# A minibinder against LolA, side chain by side chain

The target was LolA, the outer membrane lipoprotein carrier protein from Gammaproteobacteria.

Target sequence: MKKPIKNPSCLKLLLLLPVLLPANAAHAVDTEWKVMQRMQSDTAVRIAYRETRILELIDQPWQGSGYLYSLAPDLMIKEQLQPERVLMGIKGDRMLYFDPVNNLRHRGELDAANPLSLHIAFFNALVNADVALLHRVYRVDFDAREQDWLMTLKPRRGDRSGLTVVISGQPGQQAERIEIRQADGDFSEFLLRKDAEGEAIETEVNRLYKELQGN

Starting minibinder: SEKKYRIYAFKLKNGEIHVIIEDEDGDLSLIVKIKDGKPTVEFYDDDFEVVDAELDKGKLFFYDEDGELVLELDLSDLDEDNDQLEIEVVLVD

Backbone model:
Amino acid sequence: MKKPIKNPSCLKLLLLLPVLLPANAAHAVDTEWKVMQRMQSDTAVRIAYRETRILELIDQPWQGSGYLYSLAPDLMIKEQLQPERVLMGIKGDRMLYFDPVNNLRHRGELDAANPLSLHIAFFNALVNADVALLHRVYRVDFDAREQDWLMTLKPRRGDRSGLTVVISGQPGQQAERIEIRQADGDFSEFLLRKDAEGEAIETEVNRLYKELQGN
Amino acid sequence: SEKKYRIYAFKLKNGEIHVIIEDEDGDLSLIVKIKDGKPTVEFYDDDFEVVDAELDKGKLFFYDEDGELVLELDLSDLDEDNDQLEIEVVLVD
């Protein structure tokens, strides 16, 4: 019979101002969510990567390559294949590391005070389209431009290195590049290419996860 | 006084809804994850007056510690074709 009576205080008057999506170029407006959504899959995904690191005091750039795997909702595995095999993964808020060549294992929590967390959380958020994780760890700025889109990430807390991560791609396309810069001039670049998805990849992800756990 | 907040809501393919509230300086105020119709709230600003949230018929209601409604967000239009919203709200003290 009676509708619920809402008793907002007169001091809490809500002035709701809808923010329409930014002024659109027809058909091609990228948004943070559209970019994250393109990374989503109903099945396991494998993304090939090539990494180049340029360190301030080293004349020769370091190069590496491997795969990023996702299995929804909360599993990411980074398998470095070159120069040496190293596994790194996130399951929920747990971080796992395994270096089979040197038989080294580490376990930890996703924690802004841990420098490793700041360098890998965006991989997990990106490949699993986890916008809550992305915004929990980073301030996010998104810029859709005529020739590309840019997603800029800066840690909210716990960062002593001046870390900036820039994820980018062509209009309407998946993320294809990640740049990682620190205030001291250290620079890393990842080039990404979606490689495979489906049941065979899910089998591989599950096998890699057991290896990370030590099973 | 007036305080501005930016609210993002995203509907994931698995049906979860993630809601992020930031203040005008870009600082995180709270995150709500809605899974199977049940909201879970993560708080990031002790001075933000919201302490609880409930979902009812596609609307997310935010309450202060006295149980008074602070903010209402209509999520009923989120679907596969309209899977995000971004709004700016002004709260008046």

All structures and binding changes described here were predicted by a computational model, not observed in an experiment.

## The binder's sheet and the target's helices

The first trial put valine in place of His18, a residue on the binder's second strand that rested against the target's Ala132. Honestly, the mutant looked like a large improvement in predicted binding, and it became the reference. Val18 reached target Val131 as well as Ala132, and the binder shifted so that its Tyr8 and Phe10 met target His135. A small, nonpolar side chain probably suited this greasy patch better than a polar ring.

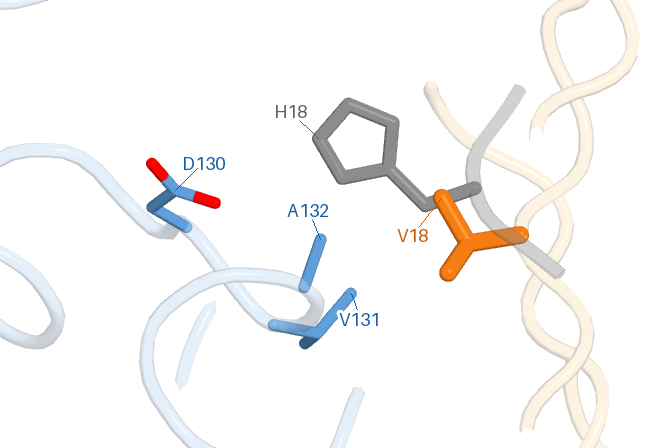
Valine in place of binder His18 near target Asp130, Val131 and Ala132, with the old side chain gray, the new one orange and the target's residues blue. Only one of the repeated predictions is pictured each time, with dashes for its possible hydrogen bonds; the description keeps to bonds found in a majority of the models.

Next came leucine in place of Lys11 and aspartate in place of Tyr44. Lys11 had hydrogen-bonded to target Trp33 through its backbone, while Tyr44 had leaned on target Arg136. With both in place, predicted binding was stronger than for the reference, and the pair was carried forward. Leu11 kept the backbone bond, and Asp44 made no lasting contact. In the shifted pose, binder Lys33 no longer sat close to Arg136. Relief of that repulsion may have helped, though neither substitution could be credited alone.

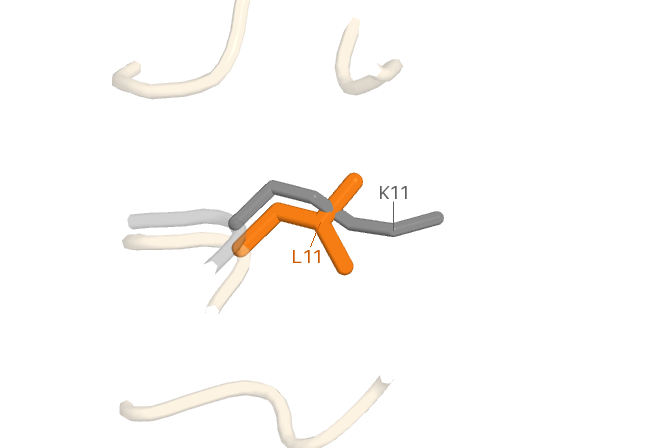
Leucine in place of binder Lys11, with the old binder laid onto the new pose and no target residue close enough to draw.

## The binder's loops

Leucine in place of Glu49 was tried with methionine in place of Asp64. Neither loop residue had been in steady contact with the target. With these substitutions, the design ranked alongside the reference in predicted binding and was not kept. The new side chains did not engage LolA either, so their extra hydrophobic surface presumably had nothing to cover.

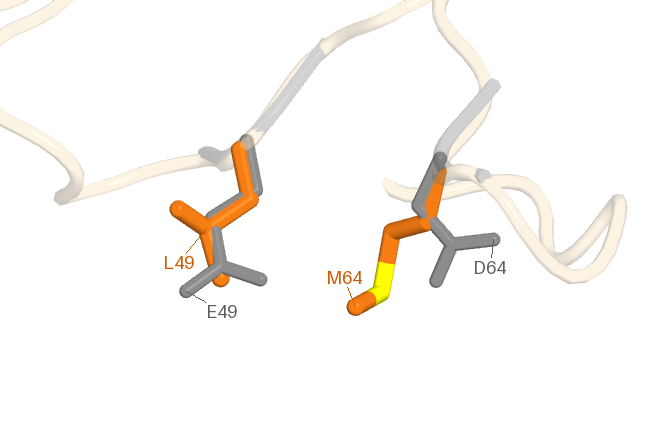
Methionine in place of binder Asp64 and leucine in place of Glu49, with the old binder laid onto the new pose and no target residue close enough to draw.

The following trial put arginine in place of that same Asp64, alone. The computed verdict for binding was essentially no change, and the reference stayed. Arg64 also found no partner, which suggested that even a reversal of charge mattered little here.

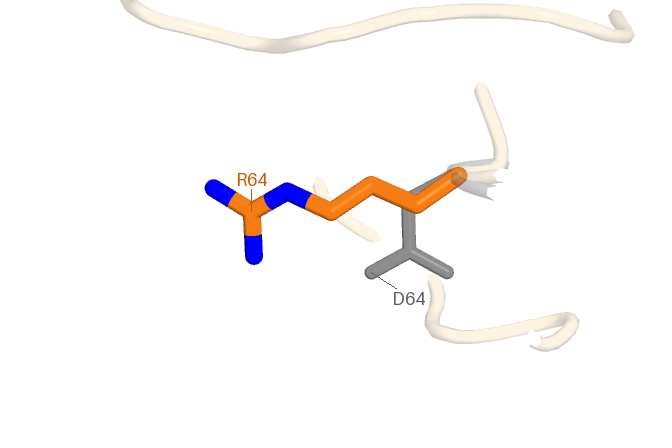
Arginine in place of binder Asp64, with the old binder laid onto the new pose and no target residue near enough to show.

## Around the target's Arg136 and Trp33

Asparagine in place of Leu11 came with phenylalanine in place of Ile31. Leu11 had supplied the backbone bond to target Trp33, and Ile31 had lain against target Arg136. In the prediction this mutant looked like a wash, and it was set aside. Asn11 preserved the bond, as one might expect of a contact that uses no side chain. Phe31 covered target Ala132 and Arg136, but the binder's links to target Arg139 disappeared, so gains and losses may have cancelled.

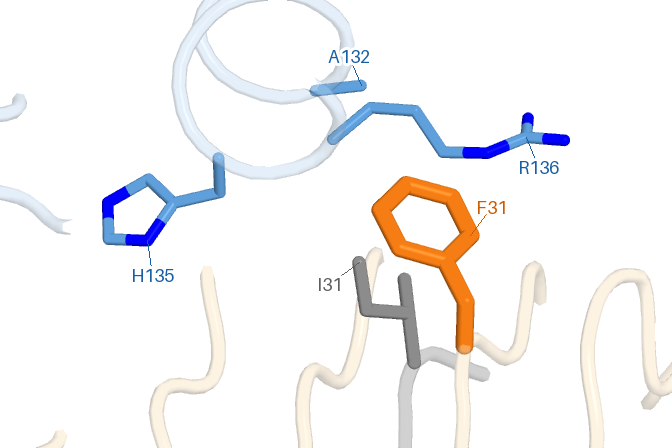
Phenylalanine in place of binder Ile31, beside target Ala132, His135 and Arg136.

Then came histidine in place of Gln84, which had nestled against target Trp33 and hydrogen-bonded to its backbone. With histidine there, modelled binding was far weaker than for the reference. His84 still touched Trp33 and formed a hydrogen bond, but no longer to the backbone, and binder Tyr8 lost target His135. Glutamine's flexible amide may have reached a position that the stiffer ring could not.

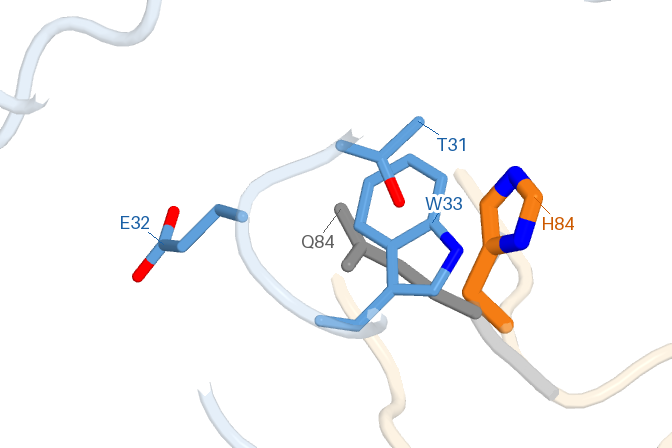
Histidine in place of binder Gln84, beside target Thr31, Glu32 and Trp33.

Lysine in place of Ile31 returned to the residue lying against target Arg136. This design ranked far below the reference as a predicted binder. The model could not place it reliably, so there were no new contacts to interpret. Since isoleucine and phenylalanine had both been accommodated, a positive charge next to the arginine was a plausible cause.

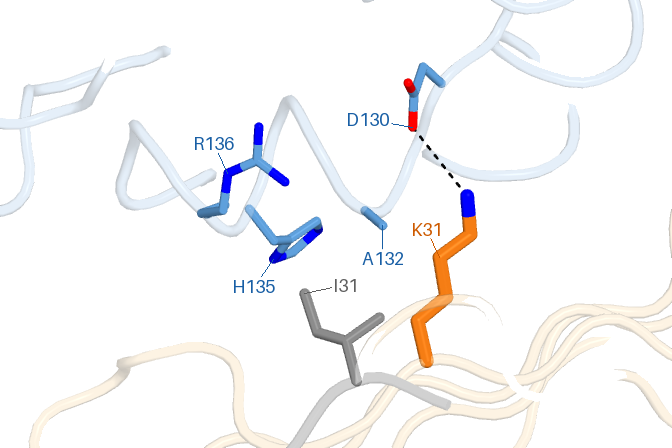
Lysine in place of binder Ile31, with target Asp130, Ala132, His135 and Arg136.

Glutamine in place of Phe10 was paired with leucine in place of Glu49. Phe10 had sat among target Glu32, Trp33 and Val131, whereas Glu49 had no regular partner. The predicted verdict was a large impairment. The binder adopted a different pose, with Gln10 touching Trp33 and hydrogen-bonding to target Gln37, while Leu49 stayed unengaged. Leu49 had already appeared in a neutral pair, so suspicion fell on the loss of the aromatic ring that bridged Trp33 and Val131.

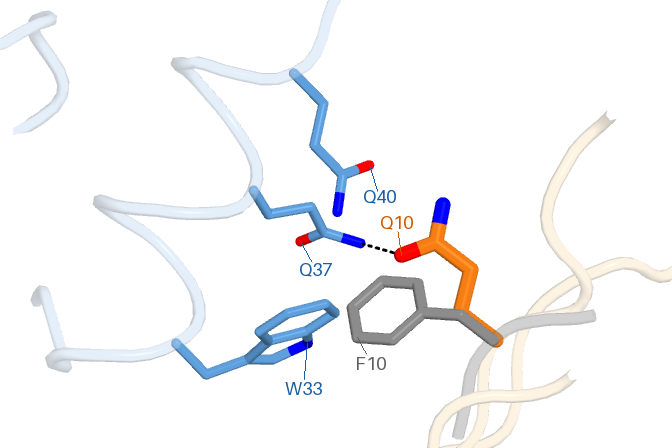
Glutamine in place of binder Phe10 near target Trp33, Gln37 and Gln40, with the old binder laid onto the new pose.

## The first strand and the Asp83 loop

The next trial combined lysine in place of Tyr8 with alanine in place of Ile87. Tyr8 had rested on target His135, and Ile87 had only grazed target Leu16. Honestly, the mutant looked like an improvement in computed binding, and it became the reference. Lys8 retained the His135 contact, formed a salt bridge with target Glu32 and hydrogen-bonded to the backbone of target Val140. Ala87 merely brushed target Leu20.

As the pose shifted, binder Arg6 engaged target Val140 and Asp141, and binder Asp45 paired with target Arg157, although the links to Arg139 were lost. The new charge pairing seemed the likeliest explanation, but the substitutions were never tested separately.

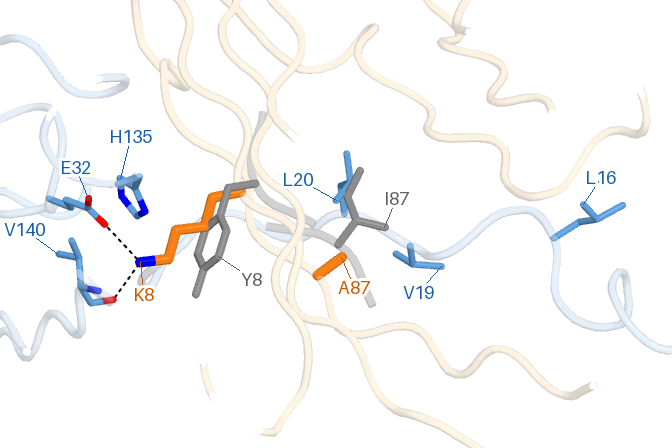
Lysine in place of binder Tyr8 and alanine in place of Ile87, with target Leu16, Val19, Leu20, Glu32, His135 and Val140.

Valine in place of Glu49 came with proline in place of Asp83. In the current reference, Glu49 touched target Lys12, while Asp83 lay against target Trp33, formed a salt bridge with Lys34 and hydrogen-bonded to Gln37. With both substitutions, predicted binding was weaker than for the reference. Val49 lost touch with the target, Pro83 kept only Trp33, and binder Arg6 let go of Val140. Proline cannot reproduce a carboxylate's polar contacts, which probably contributed.

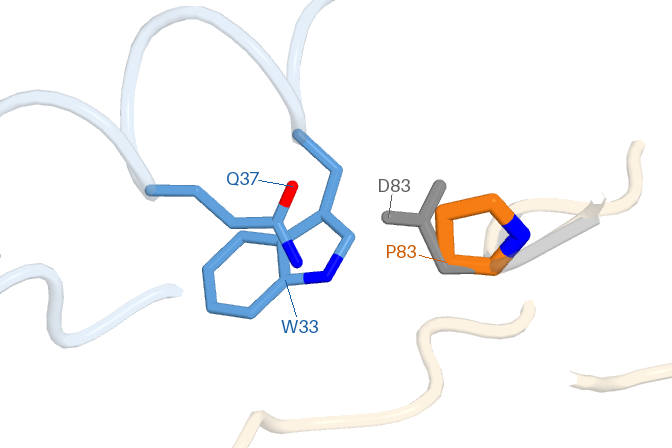
Proline in place of binder Asp83 near target Trp33 and Gln37, with the old binder laid onto the new pose.

Tryptophan in place of Phe10 enlarged the ring sitting among target Glu32, Trp33 and Val131. The design ranked far below the reference in modelled binding. Trp10 kept those neighbours and added His135, but the binder moved, breaking the salt bridges from its Arg6 and Lys8. The extra bulk seemed to pry the first strand from its partners. Together with the glutamine result, this suggested a site sensitive to both size and polarity.

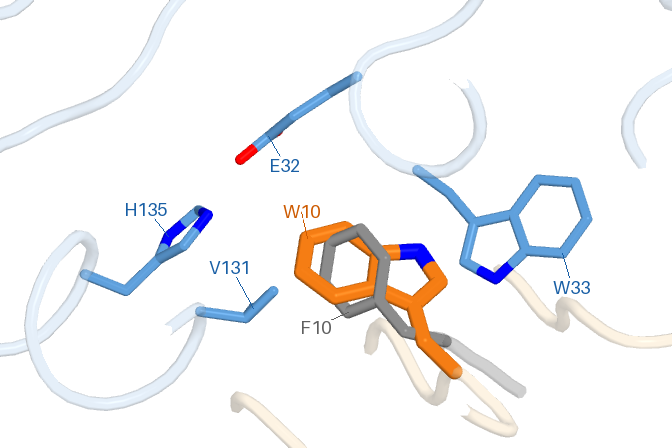
Tryptophan in place of binder Phe10, among target Glu32, Trp33, Val131 and His135.

Leucine in place of Glu72 was tried with glutamate in place of Asp83. Glu72 had scarcely reached target Leu17, and Asp83 had engaged target Trp33, Lys34 and Gln37. The computed verdict for binding was impairment. Leu72 settled onto Leu17, and the binder picked up target Leu21 and Ala23, but Glu83 held only Trp33. If position 83 was responsible, charge alone was insufficient, and aspartate's shorter reach mattered too.

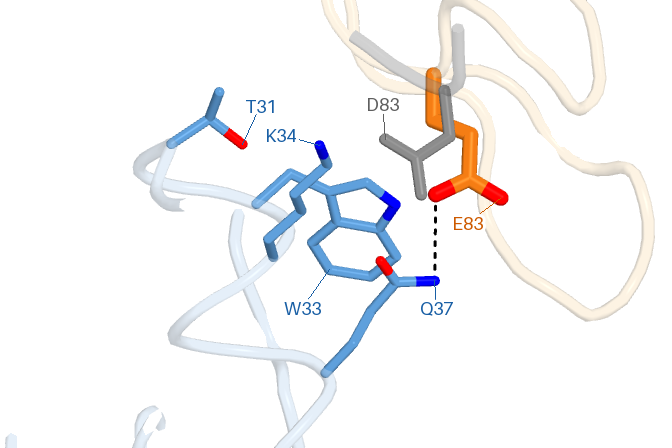
Glutamate in place of binder Asp83, beside target Thr31, Trp33, Lys34 and Gln37.

## The target's His135 and leucine-rich N-terminus

Asparagine in place of Ile20 was combined with glutamate in place of Val92. Ile20 had pressed against target His135, while Val92 had skimmed target Leu11, Lys12 and Leu13. This mutant looked like a step backward in predicted binding. Asn20 stayed on His135 and added a hydrogen bond to it, Glu92 just brushed Leu11, and binder Asp45 lost its salt bridge to Arg157. The new hydrogen bond may not have repaid the cost of burying a polar group.

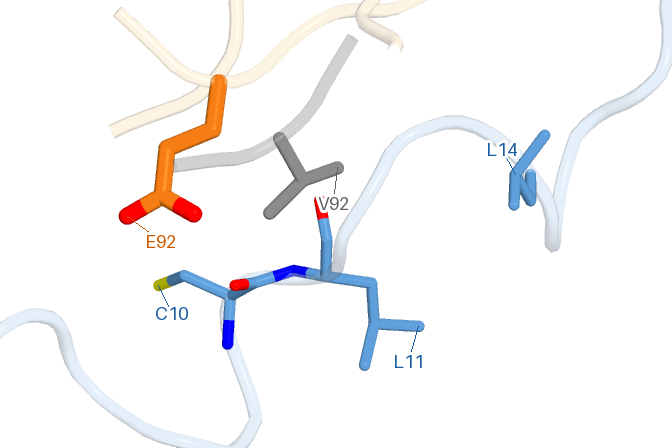
Glutamate in place of binder Val92, near target Cys10, Leu11 and Leu14.

Glutamate in place of Val92 appeared again, now with valine in place of Leu69, which had rested on target Leu16. With this pair in place, modelled binding was about the same as for the reference, which stayed. Val69 only grazed target Lys12, and Glu92 had no steady contact. These outlying contacts seemed dispensable, pointing to Asn20 as the likelier cause of the previous decline.

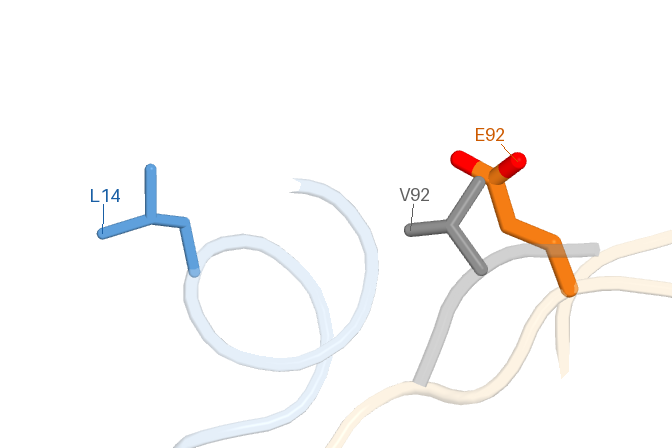
Glutamate in place of binder Val92, near target Leu14.

Isoleucine in place of Leu11 came with glutamate in place of Ile20, altering the residues that met target Trp33 and His135, respectively. The design ranked far below the reference as a predicted binder, and no trustworthy pose emerged. Position 11 had accepted quite different side chains, so a charge at the nonpolar position 20 was the stronger suspect, though isoleucine could not be cleared.

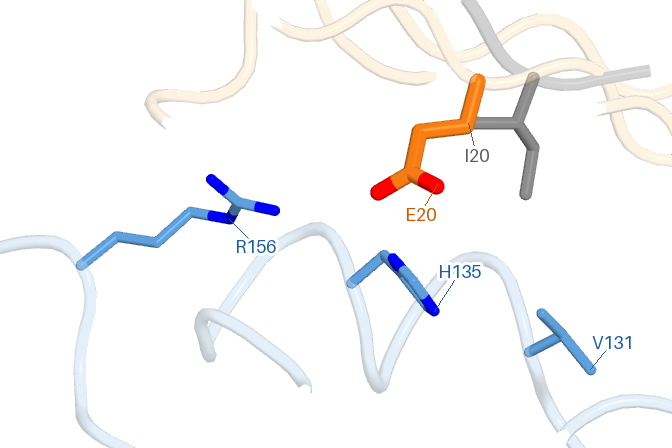
Glutamate in place of binder Ile20, with target Val131, His135 and Arg156.

Asparagine in place of Glu72 changed a residue that had only fleetingly met target Leu17. The predicted verdict was no real change, and it was not adopted. Asn72 made no lasting contact, and although binder Phe10 gained target His135, the position apparently contributed little.

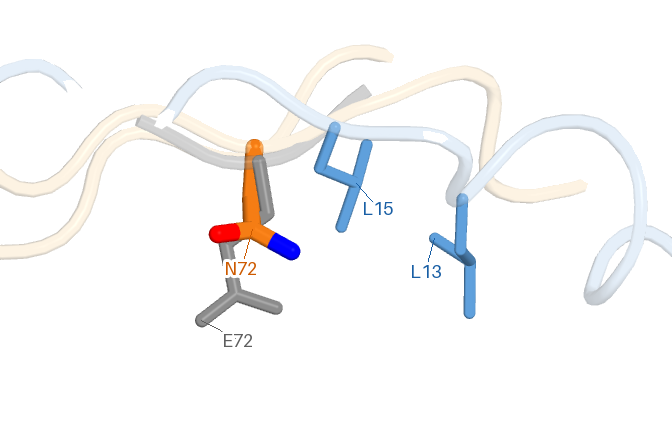
Asparagine in place of binder Glu72 near target Leu13 and Leu15, with the old binder laid onto the new pose.

Isoleucine in place of Val92 revisited the light contact with target Leu11, Lys12 and Leu13. Honestly, the prediction looked like a wash, and valine stayed. Ile92 lay against target Leu15 and formed a backbone hydrogen bond with Lys12. The added contacts brought no clear benefit, perhaps because this stretch of the target was flexible.

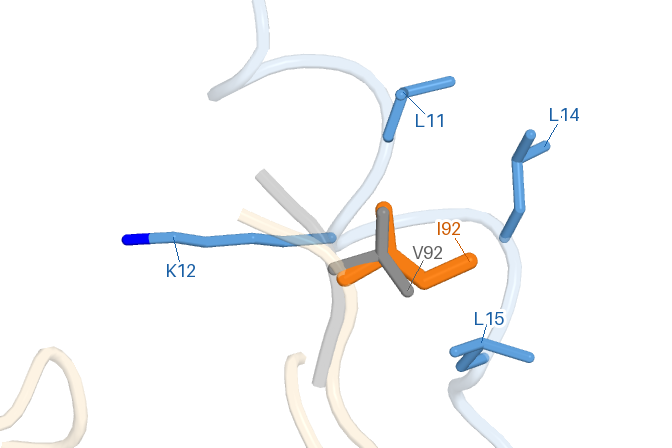
Isoleucine in place of binder Val92, beside target Leu11, Lys12, Leu14 and Leu15.

Proline in place of Asp83 was also tried with glutamate in place of Val90. Asp83 had held target Trp33, Lys34 and Gln37, and Val90 had rested on target Leu15. With these in place, computed binding was weaker than for the reference. Pro83 again kept only Trp33, binder Arg6 again lost Val140, and Glu90 barely reached target Leu16. The repeated pattern implicated position 83 without isolating it.

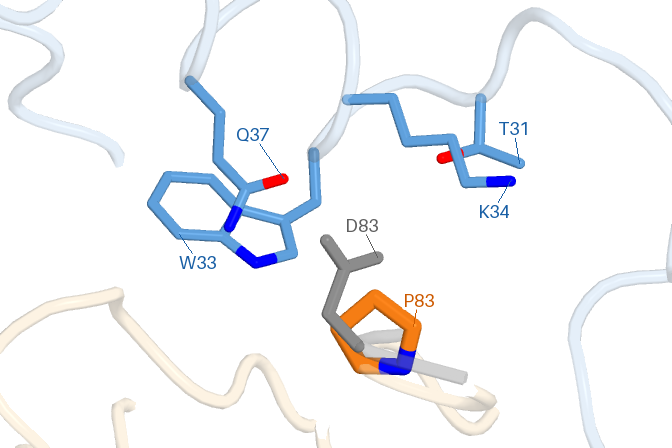
Proline in place of binder Asp83, beside target Thr31, Trp33, Lys34 and Gln37.

## The whole interface

The best design overall carried Lys8, Leu11, Val18, Asp44 and Ala87. It ranked far above the start in predicted binding, with a confidently modelled interface.

Final minibinder: SEKKYRIKAFLLKNGEIVVIIEDEDGDLSLIVKIKDGKPTVEFDDDDFEVVDAELDKGKLFFYDEDGELVLELDLSDLDEDNDQLEAEVVLVD

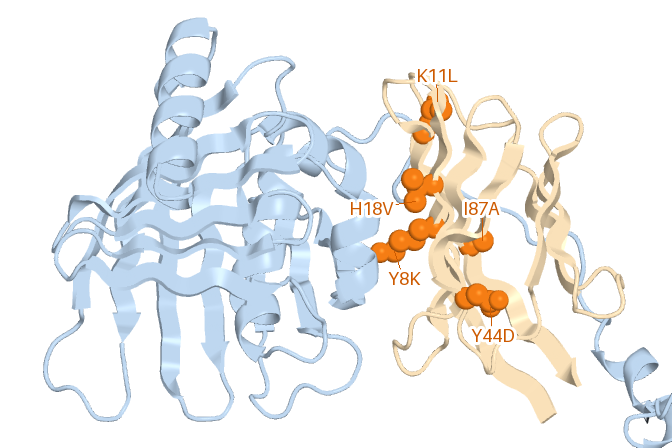
The final complex, with the target pale blue, the binder pale orange and the side chains that differ from the start as orange spheres.

The predictions favored a closely fitted nonpolar center over the target's Trp33, Val131, Ala132 and His135. On the binder, that meant phenylalanine at 10, a small hydrophobic residue at 18 and isoleucine at 20, with a nonpolar residue at 31 against target Arg136. Around this center they favored matched polar partners: binder Arg6 and Lys8 facing target Asp141 and Glu32, binder Glu22 and Asp45 facing target Arg156 and Arg157, binder Asp83 reaching target Lys34 and Gln37, and binder Gln84 bonding to the backbone of target Trp33.

They disfavored glutamine or a larger ring at binder position 10, lysine at 31 and histidine at 84. On the weaker evidence of paired substitutions, polar residues at 20 and replacements for Asp83 were also best avoided. Extra contacts with the target's leucine-rich N-terminus offered no clear predicted gain.